# Mutating a minibinder against FabZ

The target was 3-hydroxyacyl-[acyl-carrier-protein] dehydratase FabZ from Nitrobacter winogradskyi.

Target sequence: MESPVRFEHVDIATILKTLPHRYPFLLIDRVLNIRADHSGIGVKNVTFNEPAFQGHFPERPVYPGVLMIEGMAQTAGVIGIMSVEGTEKPRAVYFLTIDKCKFRKPVMPGDIVEYHMRSIGRRKTMWWFHGDAKVNGTIVAEADVGAMLTD

Starting binder sequence: GTIEFTVGGYDVTVRYDFDADDPLSVRVRDRDTDDAVERSFSEGDGTLAVVVGFPNDPDVRFLVGALENPDDDSVTVDVLFVRGNVLLLVSFTV

A model of the two together, with the target as the first chain:
Amino acid sequence: MESPVRFEHVDIATILKTLPHRYPFLLIDRVLNIRADHSGIGVKNVTFNEPAFQGHFPERPVYPGVLMIEGMAQTAGVIGIMSVEGTEKPRAVYFLTIDKCKFRKPVMPGDIVEYHMRSIGRRKTMWWFHGDAKVNGTIVAEADVGAMLTD
Amino acid sequence: GTIEFTVGGYDVTVRYDFDADDPLSVRVRDRDTDDAVERSFSEGDGTLAVVVGFPNDPDVRFLVGALENPDDDSVTVDVLFVRGNVLLLVSFTV
């Protein structure tokens, strides 16, 4: 039986208190259904007026896959930090590893990308997640990401 | 193929060959300290990504992805340079 959902909706105001990233480097809009130390869903609304589309690519805008991977890492950071109880929350997340990365389908302006992150391991301050990026329920990218939570 | 460039005080070398056993490798050298890190990644579906970081500077990492475009013979290499909460994307189509 899975842990109960602790946070149904972590909005941008809370994310700004949780992560140090700011425009244009904060790559998620909200996080849904956080189960502590287990899972959560990051959400990114991809729009044409983002800095990434200045050169990627004229007449063929495609959201760069590496930005989705960074969005997965930021989602994992929110899940990890929000899972910590008390006053000694980590203040930083360092994205250290990526494995099993696949980019299956292009993501374009107008798409809503969901980063379905599930914990696959934790060791002290090191966390590993499997992430599936989905658009309309279809997996468009996936990766295993390893991160360190620290001060 | 090989792509070389400098960003943020780092020399970056990306080698890609989708027909090789080691189809993507990335070497990053810190120009100030001369420390270098190299990571290789093997993936069988034509989409490859690797992350390179320095153990003594967890604030810095490079996310590199290579994609062979299915509609033509071109390859897109995206390099995301990360320093703390600041990101820079550099894209090459070859």
């Amino acid at each position: 039986m899975e842990s109960p959902v602790r946070f149904e909706h972590v909005d941008i105001a809370t994310i700004l208190k949780t992560l140090p990233h700011r425009y244009p480097f904060l790559l998620i809009d909200r996080v849904l259904n956080i189960r502590a130390d287990h899972s959560g869903i990051g959400v990114k609304n991809v729009t044409f007026n983002e800095p990434a589309f200045q050169g990627h690519f004229p007449e063929r805008p495609v959201y760069p896959g590496v930005l989705m991977i960074e969005g997965m890492a930021q989602t994992a950071g929110v899940i990890g930090i929000m899972s910590v109880e008390g006053t000694e929350k980590p203040r930083a997340v360092y994205f250290l590893t990526i494995d099993k990365c696949k980019f299956r389908k292009p993501v374009m302006p107008g798409d809503i990308v969901e980063y379905h992150m599930r914990s696959i391991g934790r060791r002290k301050t090191m966390w590993w997640f499997h992430g599936d990026a989905k658009v309309n329920g279809t997996i468009v990218a996936e990766a295993d990401v390893g991160a360190m939570l620290t001060d | 193929g090989t792509i070389e460039f400098t960003v943020g005080g780092y020399d970056v070398t990306v080698r890609y060959d989708f027909d090789a056993d080691d189809p993507l490798s990335v070497r990053v050298r810190d120009r100030d300290t001369d420390d270098a890190v190299e990571r290789s990644f093997s993936e069988g579906d034509g989409t490859l990504a690797v992350v390179v970081g320095f153990p003594n500077d967890p604030d810095v990492r490079f996310l590199v992805g290579a994609l062979e475009n299915p509609d033509d013979d071109s390859v897109t290499v995206d390099v995301l340079f990360v320093r703390g909460n600041v990101l820079l994307l550099v894209s090459f189509t070859v």

Every structure and binding outcome here came from computation rather than experiment.

## 1. Phenylalanine 41 to leucine, leucine 80 to threonine

Applied to the binder, these mutations were predicted to be highly detrimental. Loop residue Phe41 had only grazed the target, whereas strand residue Leu80 had packed against target Val66, Leu67 and Glu70. The mutant could not be placed reliably on the target. Polar threonine may have suited that largely hydrophobic patch poorly, but neither mutation was isolated.

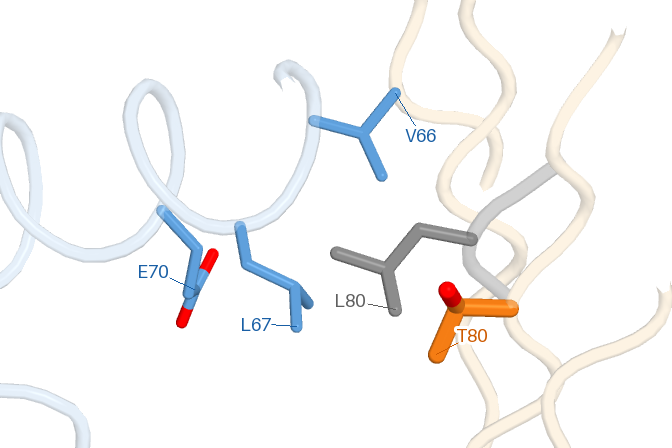
Leucine 80 to threonine near target Val66, Leu67 and Glu70, with the old side chain gray, the new one orange and target residues blue. Dashes in these pictures mark polar contacts in a single prediction; a bond that most other predictions lack is treated as absent in the text.

## 2. Leucine 48 to serine

With serine at position 48, the binder was predicted to bind far more readily, and this mutant became the parent sequence. Leu48, in a loop, had just brushed target Phe103. Ser48 packed against target Cys101, Lys102 and Phe103 and hydrogen-bonded to the backbones of Cys101 and Phe103. Binder Thr47 also gained a bond to the Cys101 backbone. The smaller side chain probably let the two loops settle together.

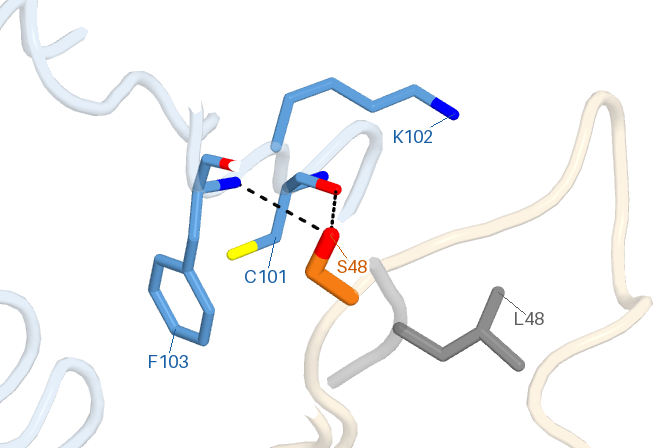
Leucine 48 to serine beside target Cys101, Lys102 and Phe103.

## 3. Valine 51 to leucine, aspartate 78 to glutamate

Predicted binding after these two strand mutations was stronger, and both entered the parent sequence. Val51 had rested on target Thr97 and Ile98; the longer leucine reached Phe95, Leu96 and Ile98. Glu78 kept aspartate's hydrogen bond to target His56 and added bonds to the backbones of Gly65 and Val66. An extra methylene plausibly brought its carboxylate within reach of the amides at that helix's start. Ser48 lost its bond to target Phe103, and the net gain could not be assigned to either mutation alone.

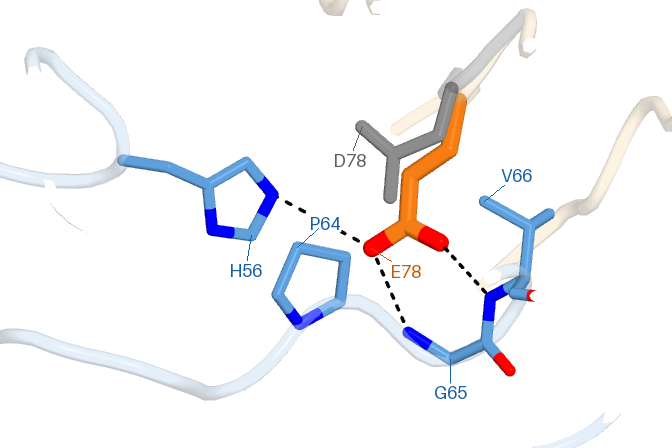
Aspartate 78 to glutamate among target His56, Pro64, Gly65 and Val66.

## 4. Glutamate 78 to valine, leucine 87 to isoleucine

The computation placed this mutant far below the parent sequence. Val78 touched target His56 and Val66, but its hydrocarbon side chain could not replace glutamate's hydrogen bonds. Strand residue 87 packed on target Phe25 before and after, making position 78 the likelier, though unproven, cause.

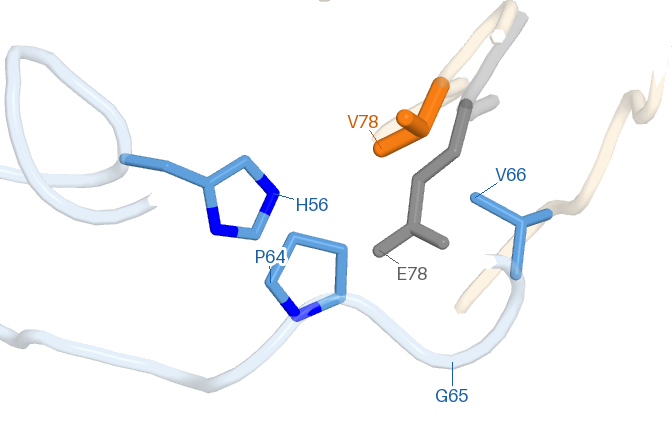
Glutamate 78 to valine among target His56, Pro64, Gly65 and Val66.

## 5. Leucine 87 to asparagine

This mutation tended to improve modelled binding and was carried into the parent sequence. Asn87 still lay against target Phe25, while binder Leu80 gained contact with that ring and binder Leu63 with target Phe95. The gain may have come from neighbours packing better, since no new hydrogen bond appeared.

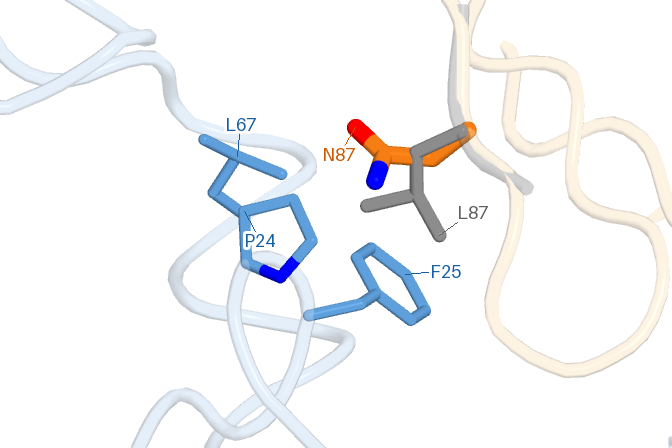
Leucine 87 to asparagine near target Pro24, Phe25 and Leu67.

## 6. Aspartate 59 to phenylalanine

In this binder, phenylalanine 59 was predicted to harm binding greatly. Loop residue Asp59 had scarcely met target Tyr94, and phenylalanine packed against it. Despite some gains elsewhere, binder Pro58 lost Tyr94, Arg61 lost its salt bridge to target Glu70, and Leu63 lost target Phe95. The bulky ring may have displaced its neighbours.

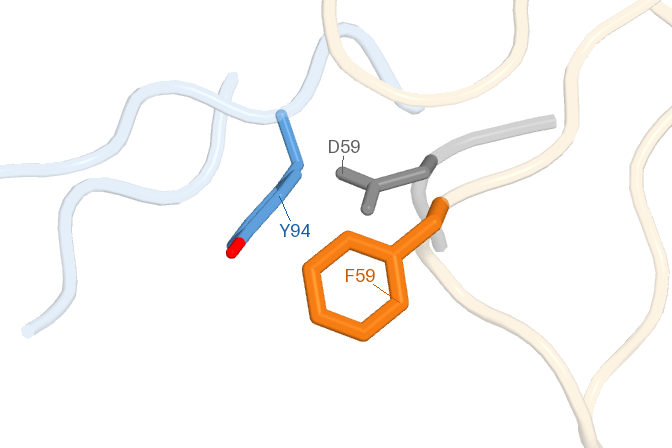
Aspartate 59 to phenylalanine beside target Tyr94.

## 7. Leucine 80 to asparagine

Carrying asparagine 80, the binder was expected to bind much less readily. Leucine had packed against target Phe25, Val66 and Leu67; asparagine retained only Val66. Binder Pro58 and Leu63 also lost contacts. A polar amide was probably a poor partner for this hydrophobic patch.

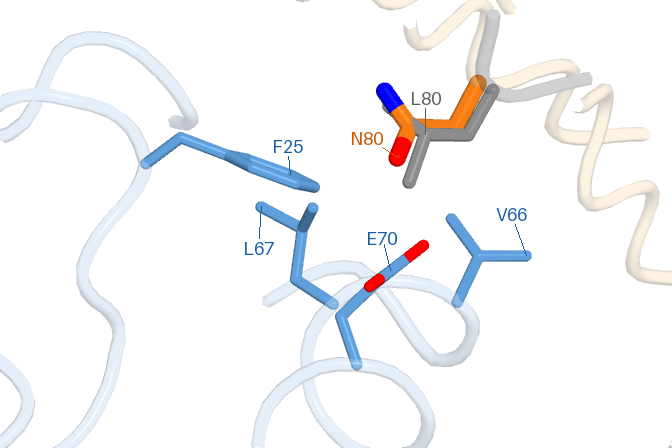
Leucine 80 to asparagine near target Phe25, Val66, Leu67 and Glu70.

## 8. Leucine 89 to tyrosine

Modelled binding after this strand mutation was weaker. Tyrosine kept leucine's contact with target Pro64 and added Val66. However, binder Glu78 lost its hydrogen bond to target His56, while Thr76 and Val82 lost target Phe57 and Phe25, respectively. New contacts formed elsewhere, suggesting that the larger ring shifted the binder at a net cost.

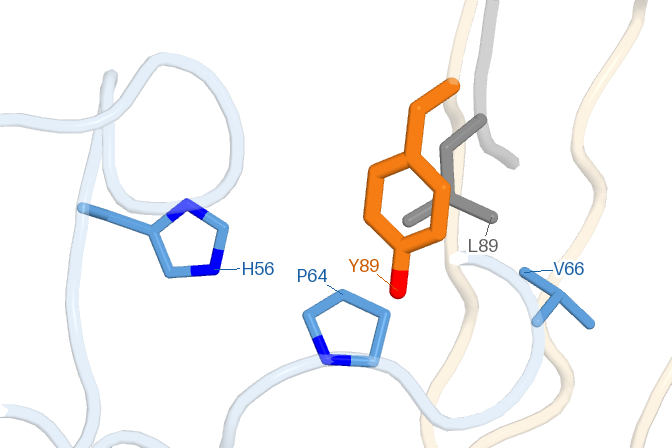
Leucine 89 to tyrosine near target His56, Pro64 and Val66.

## 9. Leucine 51 to isoleucine, glutamate 78 to serine

Prediction put this pair far below the parent sequence. Ile51 covered the same target stretch as leucine, Phe95 through Ile98. Ser78 hardly reached target Pro64 and Val66 and made none of glutamate's hydrogen bonds. That pointed to serine's short reach, although the pairing left isoleucine's role open.

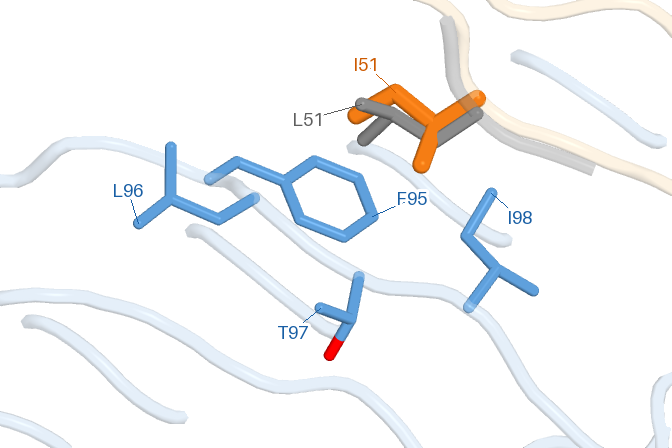
Leucine 51 to isoleucine against target Phe95, Leu96, Thr97 and Ile98.

## 10. Leucine 80 to isoleucine

Isoleucine here tended to worsen predicted binding. It kept target Phe25 and Val66 but lost Leu67. The two side chains are isomers, so shape probably mattered: isoleucine branches closer to the backbone and apparently filled the patch less well.

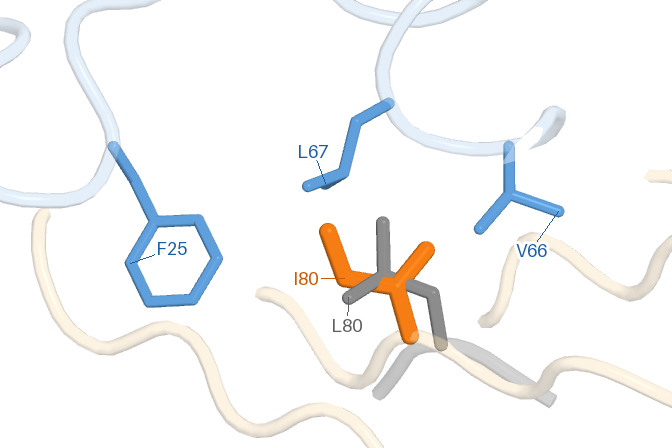
Leucine 80 to isoleucine against target Phe25, Val66 and Leu67.

## 11. Leucine 63 to phenylalanine, leucine 89 to aspartate

Applied together, these mutations were predicted to be very damaging. Strand residue Leu63 had touched target Val66, Glu70, Phe95 and Ile98; phenylalanine kept only Val66 and Phe95. Asp89 remained against target Pro64, placing a charge beside a nonpolar ring. Binder Thr47 also lost its bond to target Cys101. Either poor fit or the new charge could have been responsible.

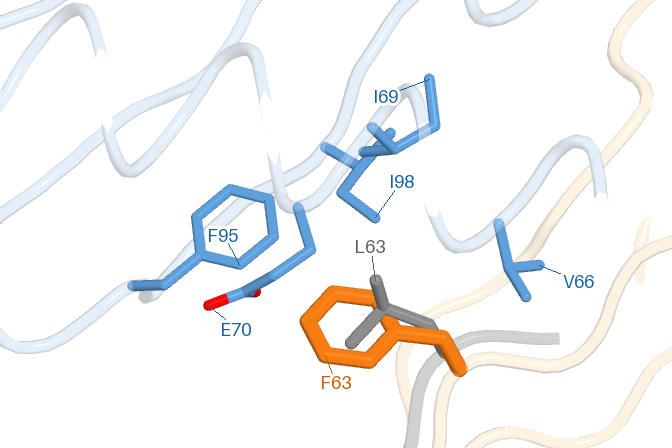
Leucine 63 to phenylalanine among target Val66, Ile69, Glu70, Phe95 and Ile98.

## 12. Serine 48 to leucine, glutamate 78 to valine

With both mutations, the binder was predicted to bind far less readily. Ser48 had paired backbones with target Cys101, and Glu78 had hydrogen-bonded to target His56, Gly65 and Val66. No dependable arrangement emerged for the mutant, so its contacts could not be read. It may have lost both anchors at once.

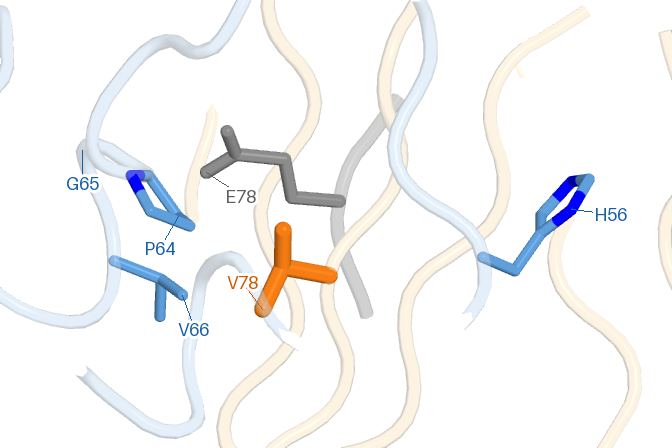
Glutamate 78 to valine near target His56, Pro64, Gly65 and Val66.

## 13. Leucine 80 to phenylalanine

Computed binding after this mutation was weaker. Phenylalanine touched the same target residues as leucine: Phe25, Val66 and Leu67. Elsewhere, binder Leu63 lost target Ile98, and Asn85 lost its hydrogen bond to the target Arg22 backbone. The ring offered suitable chemistry but was perhaps too bulky.

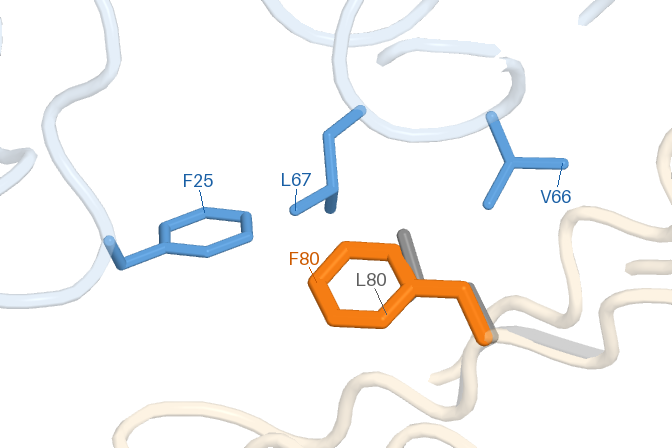
Leucine 80 to phenylalanine against target Phe25, Val66 and Leu67.

## 14. Glutamate 78 to serine

The modelling placed this single mutant far below the parent sequence. Serine packed on target Val66 but lost the hydrogen bonds to His56 and the Gly65 and Val66 backbones. Ser48 regained its bond to target Phe103, while binder Leu63 and Asn85 lost contacts. Serine 78 alone thus sufficed for a large predicted loss, probably because a short hydroxyl could not replace a long carboxylate.

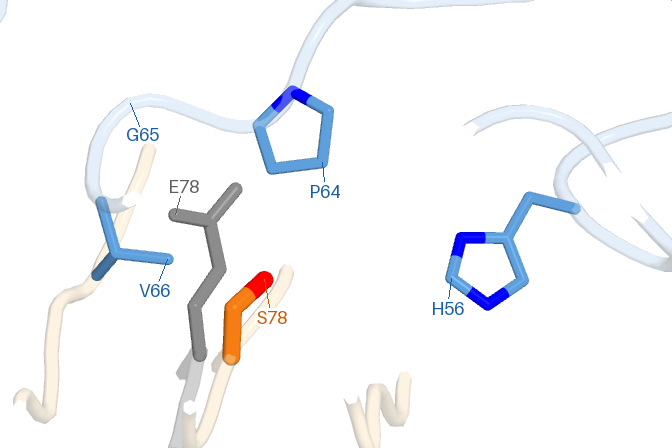
Glutamate 78 to serine among target His56, Pro64, Gly65 and Val66.

## 15. Aspartate 59 to leucine

This mutation tended to leave predicted binding alone and was not kept. Leucine packed on target Tyr94, which aspartate had only skimmed, without the neighbouring losses seen with phenylalanine. Extra contact with Tyr94 apparently offered little by itself.

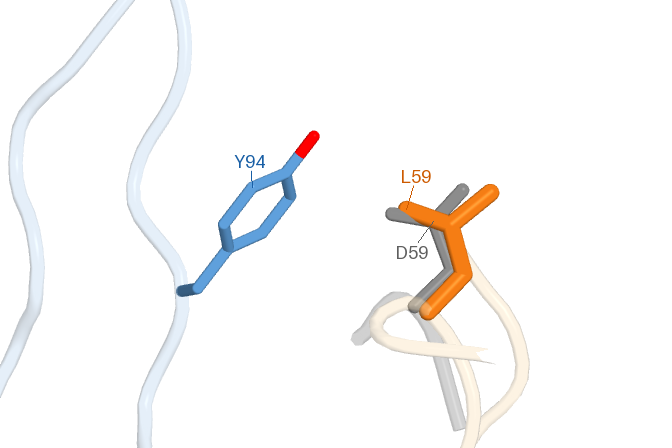
Aspartate 59 to leucine beside target Tyr94.

## 16. Serine 91 to alanine

Applied to the binder, alanine 91 was predicted to be roughly neutral, and the parent sequence stood. Both side chains at this strand position made only glancing contact with target His56 and Phe57, so the hydroxyl probably contributed little.

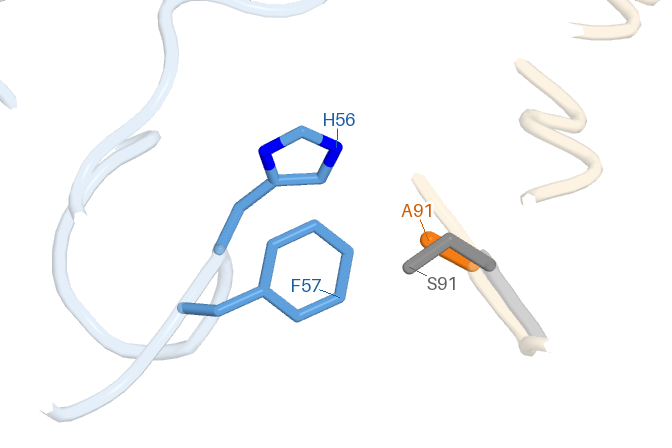
Serine 91 to alanine near target His56 and Phe57.

## What the predictions favored

The best design was mutant 5, carrying Ser48, Leu51, Glu78 and Asn87. Its complex was modelled with confidence, and its predicted binding was far better than the starting binder's.

Final binder sequence: GTIEFTVGGYDVTVRYDFDADDPLSVRVRDRDTDDAVERSFSEGDGTSAVLVGFPNDPDVRFLVGALENPDDDSVTVEVLFVRGNVNLLVSFTV

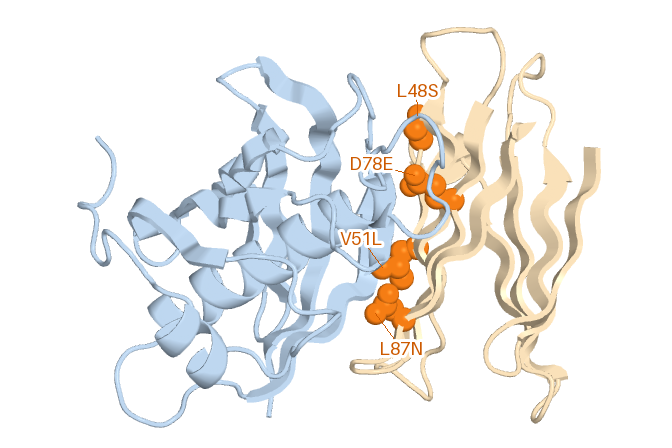
The final complex, with the target pale blue, the binder pale orange and side chains that differ from the start as orange spheres.

The predictions favored two polar anchors. Small serine at binder position 48 accompanied backbone pairing with target Cys101. Glutamate at 78, introduced together with Leu51, reached target His56 and the Gly65 and Val66 backbones; every mutant replacing it with serine or valine fared far worse.

Around these anchors, the models favored well-fitted hydrophobic side chains. Leucine at 80 suited target Phe25, Val66 and Leu67 better than polar, beta-branched or aromatic replacements. Leu51 and Leu63 packed against target Phe95 and Ile98, though neither was tested alone, and Leu89 covered target Pro64. At 87, asparagine was preferred to leucine beside target Phe25. Binder Arg61 and Asp71 supplied salt bridges to target Glu70 and Arg60, respectively.

The predictions argued against shortening Glu78, making position 80 polar, or putting aromatic rings at 59, 80 or 89, where added bulk came with lost contacts elsewhere.